A tryptophan on a short helix, close to a proline and several acidic side chains, marks this site on a DUF1904 domain-containing protein from Sebaldella. The binder is a nanobody (VHH), numbered sequentially along its chain rather than by an antibody scheme. Every structure and binding outcome here is a computed prediction, and none comes from an assay.

Target: MPHIRVRGAEKEKVRDFTAGLADELGIIAECPADWFTFEYVETTFFFDGKEDDGLVFIEVLWFDRDSEARDKIAALFTERWKKITDKIVTIVFNPLIENMYYEDGVHF

Starting design: QVQLQESGGGLVQAGGSLRLSCAVSGITDDRVVMYWYRQAPGKQRELVAIISDRGSTTYADSAKGRFTISRDNTKNTVYLQMDNLKPEDTAVYYCNAVVKLTDYWGQGTQVTVSS

Computed backbone of the complex, before any changes:
């Protein structure tokens, strides 16, 4: 159920970013690795009426953890992306509310 | 009433093997995630392994290549096979079941690895 969405990078780089990542995240978040979903989201950013390409933007939709887990994940994502891009890496953690999250018609 | 009961701990020499078991009763939800944790004296409890409700496994670095988590749903039992044990594996090992966001814990079983 943690959902990772990546905007502002090429599909192939997003694919490569996810290699082995679920296992690392499962340890940090203390949840099964097969709960993670990773999405490439094709996106065009704009600033002042022009296309802008200076940002990798990552959303983490999950049942929230403590700040230690968030800090570790933010560091891990930033470290991986900065090896292959000069873009600013921005990460937002969006906490999900358990009883508003449904799988196969049943909420948490 | 949910109950988790660990067994299989004991004293073993370095390089040896043990298999821990966790018998689970009282859980009727099929979306149960099972965990093994351990706690050495003077240290914080640490994650060892996870087995998902779908059977996939995740291991802490200290466990990779040496420990195997598995489950037998017909017996409602989760196992931790521990091979090539080292003195630093000495700890109380706990099983943990999570159903929706509710934790259930066993009482722990002592594993002592002598050099």
């Amino acid at each position: 159920m943690p959902h990772i969405r990546v905007r502002g990078a090429e599909k192939e780089k997003v694919r490569d970013f996810t290699a082995g990542l679920a296992d690392e995240l499962g340890i940090i978040a203390e949840c099964p690795a097969d709960w993670f979903t990773f999405e490439y989201v094709e996106t065009t950013f704009f600033f002042d009426g022009k296309e802008d390409d200076g940002l990798v933007f990552i959303e983490v939709l999950w049942f929230d953890r403590d700040s230690e887990a968030r800090d570790k994940i933010a560091a891990l994502f930033t470290e991986r992306w900065k090896k292959i891009t000069d873009k600013i890496v921005t990460i937002v953690f969006n906490p999900l509310i358990e009883n508003m999250y449904y799988e196969d018609g049943v909420h948490f | 009433q949910v109950q988790l009961q660990e067994s299989g701990g004991g004293l073993v020499q370095a390089g040896g093997s043990l298999r821990l078991s966790c018998a689970v009763s009282g859980i009727t939800d099929d979306r149960v995630v099972m965990y093994w944790y351990r706690q050495a004296p003077g240290k914080q409890r640490e994650l060892v392994a996870i087995i998902s409700d779908r059977g996939s496994t995740t291991y802490a670095d200290s466990a990779k290549g040496r420990f195997t988590i598995s489950r037998d749903n017909t017996k409602n039992t989760v196992y931790l096979q521990m091979d090539n044990l080292k003195p630093e594996d000495t700890a109380v090992y706990y099983c943990n079941a999570v159903v929706k966001l509710t934790d259930y814990w066993g009482q722990g079983t002592q594993v002592t690895v002598s050099s």

In the starting model, the binder's CDR1 and CDR2 lie across the target stretch from E30 to W35. Binder framework residues Y37 and L47 meet target E30, while K100 and L101 in CDR3 reach target F108, F63 and E98. Substitutions are always in the binder, and each mutant is made from and compared with the working design, the best so far.

Logged Y35->H with I50->E. Predicted affinity for the target: much worse. Binder Y35 in CDR1 hydrogen-bonds to the backbone of target E30, and I50 in CDR2 rests against target E30, C31 and P32. The mutant cannot be placed reliably. A carboxylate beside E30 is a plausible cause, though the two substitutions are not separated.

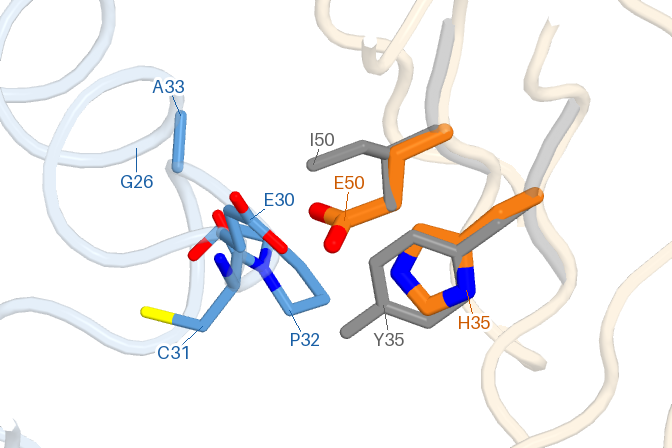
I50->E and Y35->H overlaid on the earlier pose near target E30, C31 and P32, with old side chains gray, new ones orange and target residues blue. In every panel, a dashed line is a polar contact in that particular model; the discussion ignores those that don't recur across predictions.

The binder with R31->H and T58->V is expected to bind far less tightly than the working design. R31 in CDR1 forms a salt bridge with target E103, and T58 in CDR2 leans on target I27 and hydrogen-bonds to the backbone of A33. No dependable pose emerges. Histidine is mostly uncharged and valine has no hydroxyl, so either loss could matter.

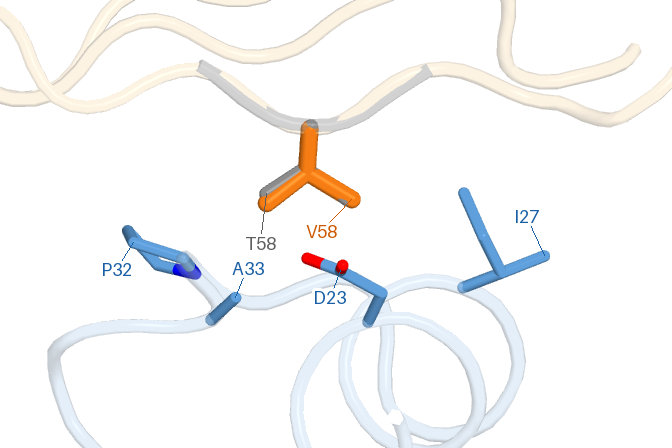
T58->V overlaid on the earlier pose near target I27 and A33.

The predicted effect of V98->E is stronger binding. In CDR3, valine has no lasting target contact, and the longer glutamate just grazes target W35. So light a touch hardly explains the gain. This mutant becomes the working design.

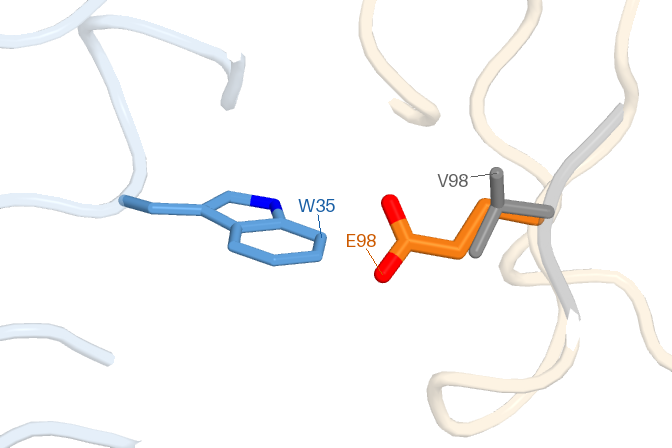
V98->E beside target W35.

Logged D30->T with K100->R. Predicted affinity: about the same. Binder position 30 in CDR1 stays clear of the target either way. K100 skims target H107 and F108, whereas arginine hydrogen-bonds to the H107 backbone. The new bond brings no evident net benefit, and neither substitution is kept.

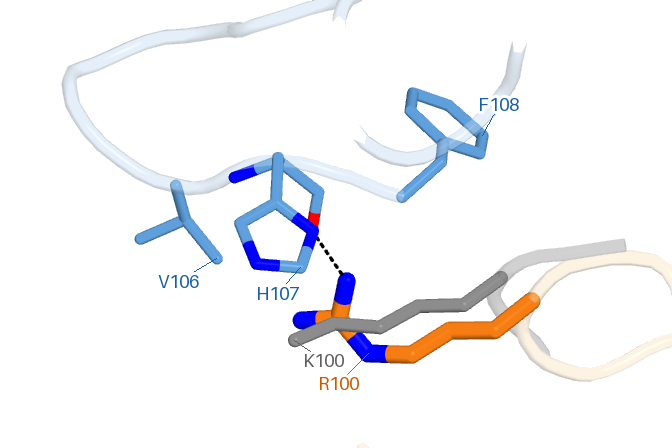
K100->R near target V106, H107 and F108.

The binder with D53->G and S56->N is predicted to bind less tightly than the working design. In CDR2, glycine removes an acid that sits close to target D34 and makes no contact of its own. Asparagine still lies against D34 but lacks the serine's hydrogen bond. Losing that bond, or loosening the loop with glycine, may outweigh any relief from charge repulsion.

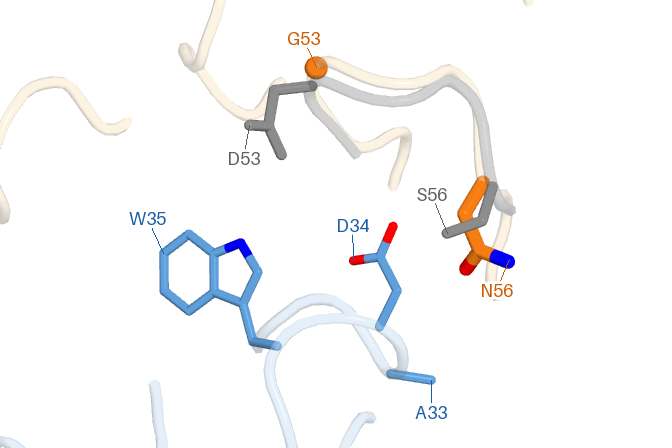
S56->N and D53->G near target A33, D34 and W35.

The expected effect of S56->L with K100->G is weaker binding. Leucine covers target A33 and D34 but cannot hydrogen-bond to D34, and glycine keeps only a faint contact with target F108. Both replacements of S56 give up the same bond, which suggests a small hydroxyl suits this spot, although neither is tested alone.

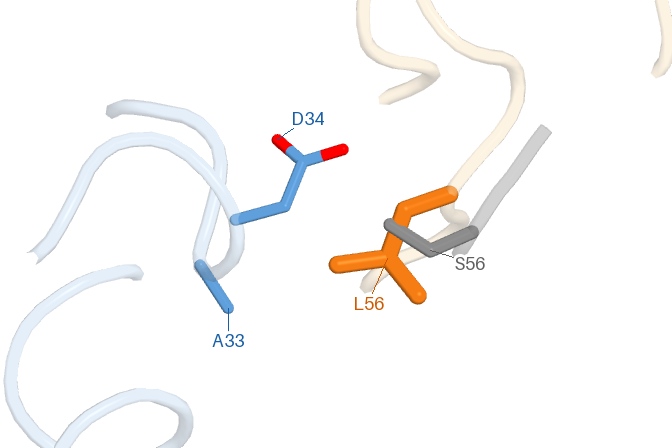
S56->L beside target A33 and D34.

Logged S52->R. Predicted affinity: sharply reduced. This CDR2 serine tucks against target P32 and hydrogen-bonds to D34, and with arginine the model finds no convincing placement. A positive charge might seem a good match for D34, but the space is probably too tight for so long a side chain.

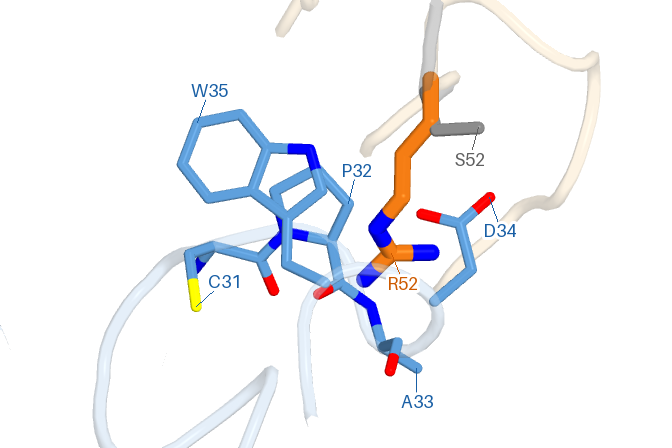
S52->R overlaid on the earlier pose near target P32, D34 and W35.

The binder with V33->L and Y35->A is expected to bind much more weakly than the working design. V33 in CDR1 fits against target P32 and W35, and binder Y35 supplies the bond to the backbone of target E30. The mutant's pose is uncertain. Leucine may crowd the proline and tryptophan, while alanine removes both a ring and its hydroxyl.

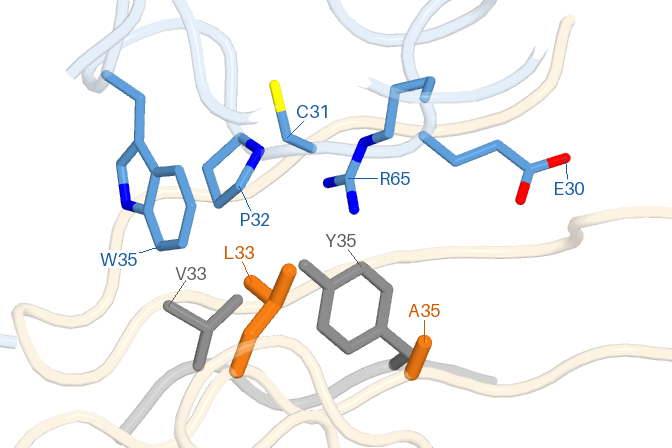
V33->L and Y35->A near target E30, P32 and W35.

The computed effect of D53->E with D103->Y is stronger binding. Glutamate remains near the like charge of target D34, but it hydrogen-bonds to target W35, which the aspartate does not do in the working design. Binder position 103 in CDR3 has no steady target contact before or after. The longer reach to W35 is the visible explanation, though the tyrosine may contribute indirectly. Both substitutions enter the working design.

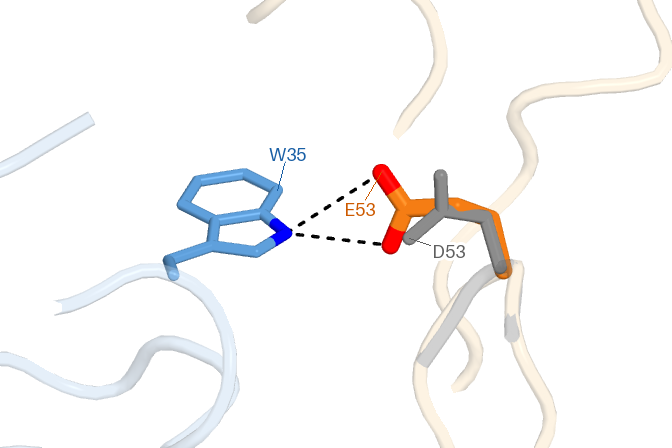
D53->E beside target W35.

Logged I50->T. Predicted affinity: lower. Isoleucine contacts target C31 and P32, while threonine reaches only P32. Binder Y35 settles against target E30 and C31, and binder T58 loses its bond to the A33 backbone. This patch appears to prefer a larger, nonpolar side chain.

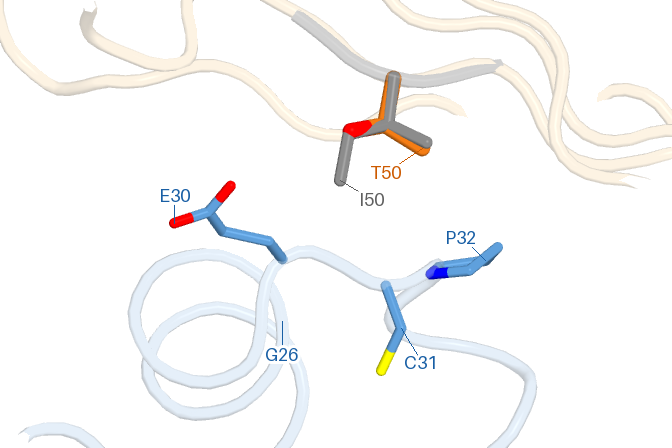
I50->T near target E30, C31 and P32.

The binder with Y35->H and R54->H is predicted to hold the target less firmly than the working design. Histidine 35 retains the bond to the backbone of target E30. In CDR2, however, R54's salt bridge with target D34 dwindles to a glancing contact, and binder L101 leaves target F108. The lost charge pair is a reasonable suspect. Since Y35->H can be placed here, it is unlikely by itself to explain the first mutant's uncertain pose.

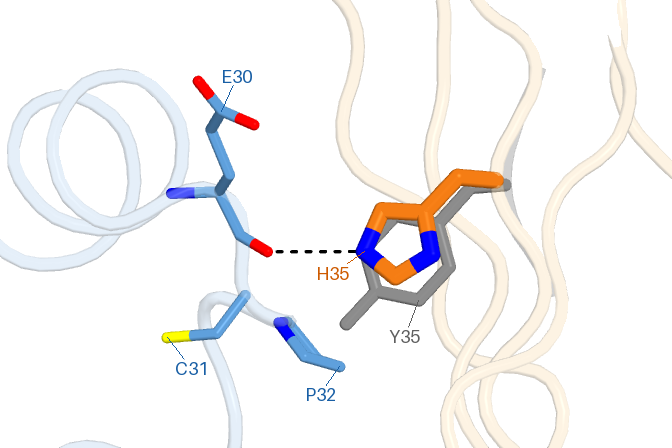
Y35->H near target E30, C31 and P32.

The expected effect of Y35->W with I50->E is far weaker binding. The tyrosine's bond to the target E30 backbone and the isoleucine's fit against C31 and P32 give way to a complex that cannot be modelled with confidence. Both mutants carrying I50->E behave this way, which points toward the acid, though the bulky tryptophan may add to it.

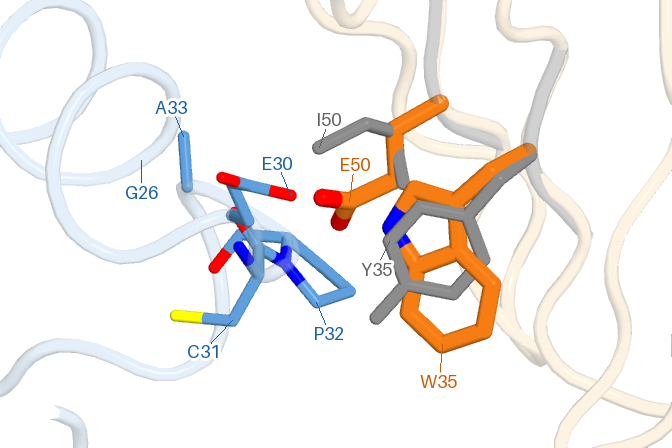
I50->E and Y35->W overlaid on the earlier pose near target E30, C31 and P32.

Logged E53->S with T58->D. Predicted affinity: reduced. Serine loses the bond to target W35. Aspartate keeps the bond to the A33 backbone, but gives up the contact with target I27 and brings a negative charge near D23. Binder R54 also loses its salt bridge with target D34, and a new one from binder R31 to target D104 apparently does not compensate.

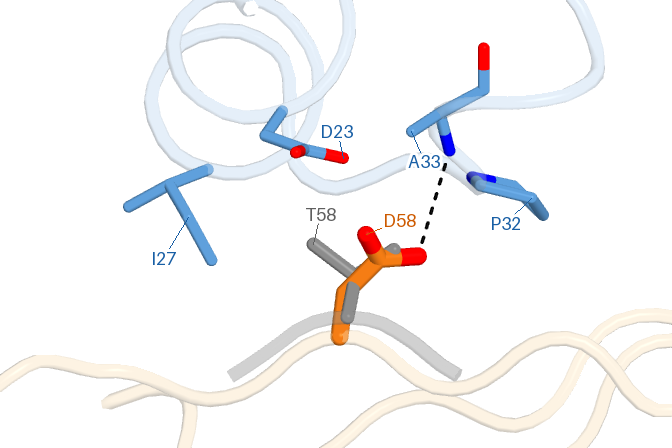
T58->D near target D23, I27 and A33.

The binder with Y59->W and E98->H is expected to bind less tightly than the working design. Either ring at CDR2 position 59 only brushes target I27. Histidine 98 sits more fully against target W35 than glutamate does, but binder L101 loses target F63. More contact with W35 is evidently no guarantee of a gain, and the cost cannot be assigned to one substitution.

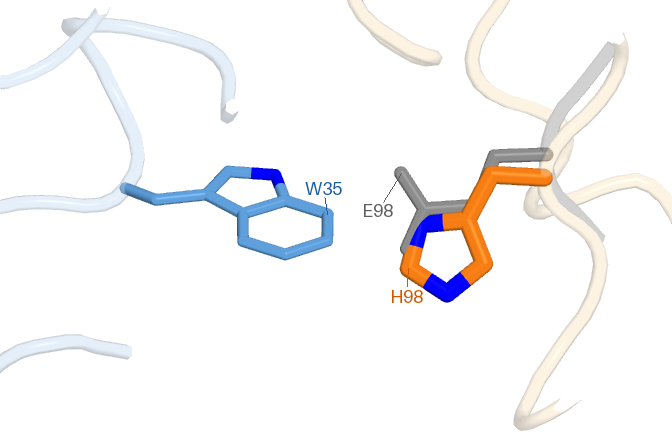
E98->H beside target W35.

The predicted effect of V33->H with R54->K is weaker binding. Histidine keeps the contacts with target P32 and W35 and adds a hydrogen bond to W35. Meanwhile binder E53 loses its own bond to that tryptophan, and binder Y35 loses its bond to the target E30 backbone. Lysine, despite its charge, fails to keep the salt bridge with target D34. One new bond seems a poor trade for the established ones.

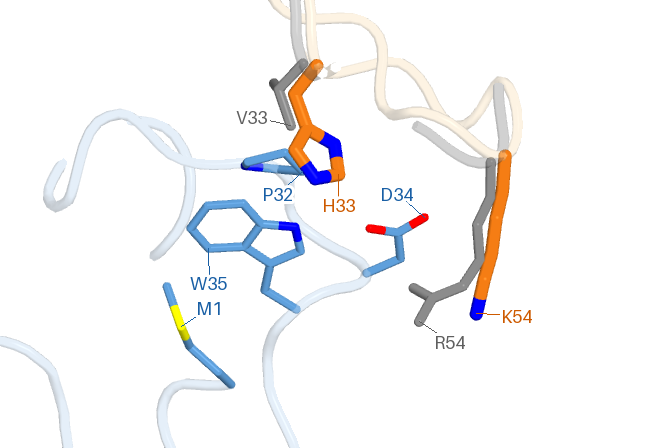
V33->H and R54->K near target P32, D34 and W35.

Logged Y59->H. Predicted affinity: essentially unchanged. Histidine skims target I27 as tyrosine does, consistent with a peripheral position. Binder T58 loses its bond to the target A33 backbone at no clear cost, so that bond may be dispensable. The working design keeps Y59.

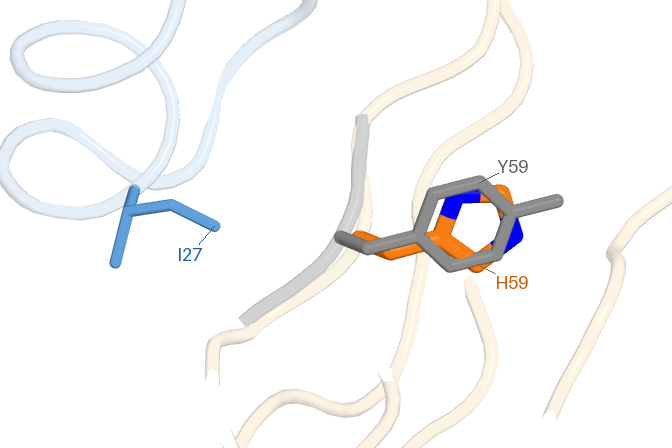
Y59->H beside target I27.

The binder with S52->H and Y59->D is predicted to bind far less tightly than the working design. The substitutions replace the serine nestled against target P32 and D34 and the tyrosine at the edge of I27, and no trustworthy pose results. Crowding at position 52 would match the arginine mutant, but the added acid may share responsibility.

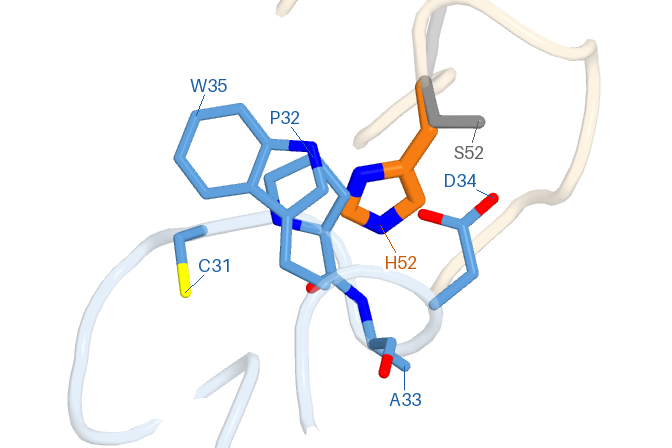
S52->H overlaid on the earlier pose near target P32, D34 and W35.

The expected effect of E53->M is weaker binding. Methionine removes the like charge beside target D34, but also the hydrogen bond to target W35, and makes no lasting contact. Binder R31 gains a salt bridge with target D104, yet the mutant still falls behind. This lone substitution suggests that glutamate's bond is worth more than its repulsion costs.

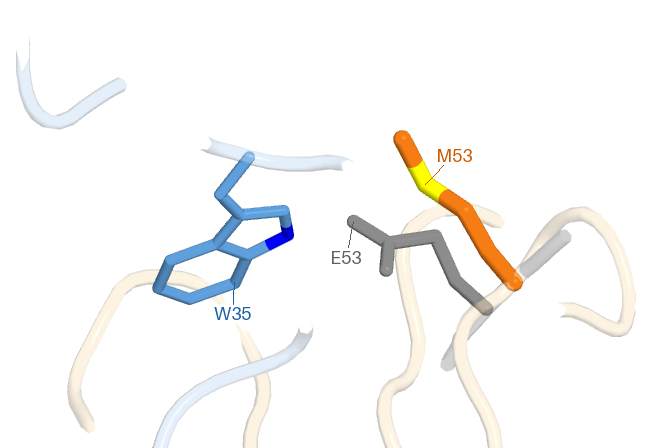
E53->M beside target W35.

Logged T57->P with K100->R. Predicted affinity: improved. Position 57 in CDR2 makes no steady target contact as either residue. K100 has none in the working design, whereas arginine lightly touches target V106, H107 and F108. Binder R31 adds a salt bridge with target D104, and binder T58 now rests against A33. K100->R brought no gain alongside D30->T, so proline may help by stiffening CDR2, but that is untested on its own. Both substitutions are kept.

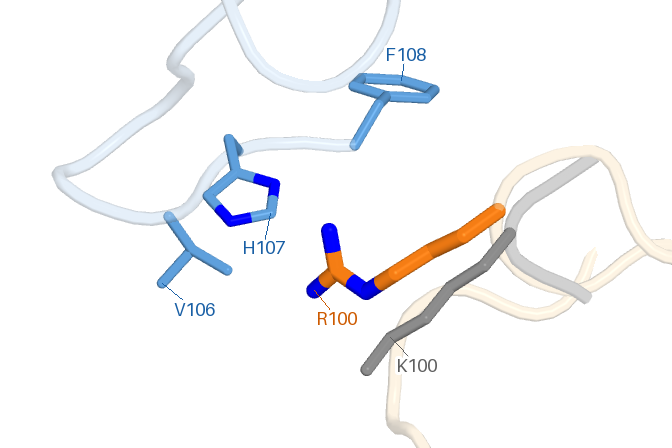
K100->R near target V106, H107 and F108.

This last mutant is the best overall, carrying D53->E, T57->P, V98->E, K100->R and D103->Y. It is predicted to bind far better than the starting design, with moderate confidence in the modelled interface.

Final design: QVQLQESGGGLVQAGGSLRLSCAVSGITDDRVVMYWYRQAPGKQRELVAIISERGSPTYADSAKGRFTISRDNTKNTVYLQMDNLKPEDTAVYYCNAEVRLTYYWGQGTQVTVSS

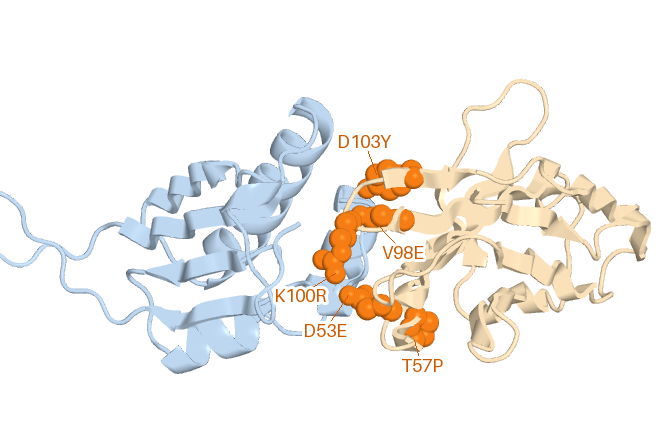
The whole final complex, with the target pale blue, the binder pale orange and side chains that differ from the start as orange spheres.

The predictions favor a close fit over target E30 to W35. On the binder, that means a compact valine at 33 against the proline and tryptophan, a nonpolar isoleucine at 50 over C31 and P32, and a small serine at 52 bonding to D34. Glutamate at binder 53 reaches target W35, and the tyrosines at binder 35 and 37 hydrogen-bond to target E30. The evidence for keeping binder S56 and R54 beside target D34, T58 against I27 and R31 toward E103 and D104 comes from paired substitutions and is less direct. Binder L47 and L101 supply nonpolar contact, with L101 meeting target F63 and F108. Glutamate at binder 98 is preferred to valine for unclear reasons, and P57, R100 and Y103 are supported only in combination.

The models disfavor bulk at binder 52, a smaller polar residue at 50, and mutants that put an acid at 50 or 58. They also caution against removing the acid at 53 merely because it lies near another, or adding contact with target W35 at the expense of the surrounding hydrogen bonds.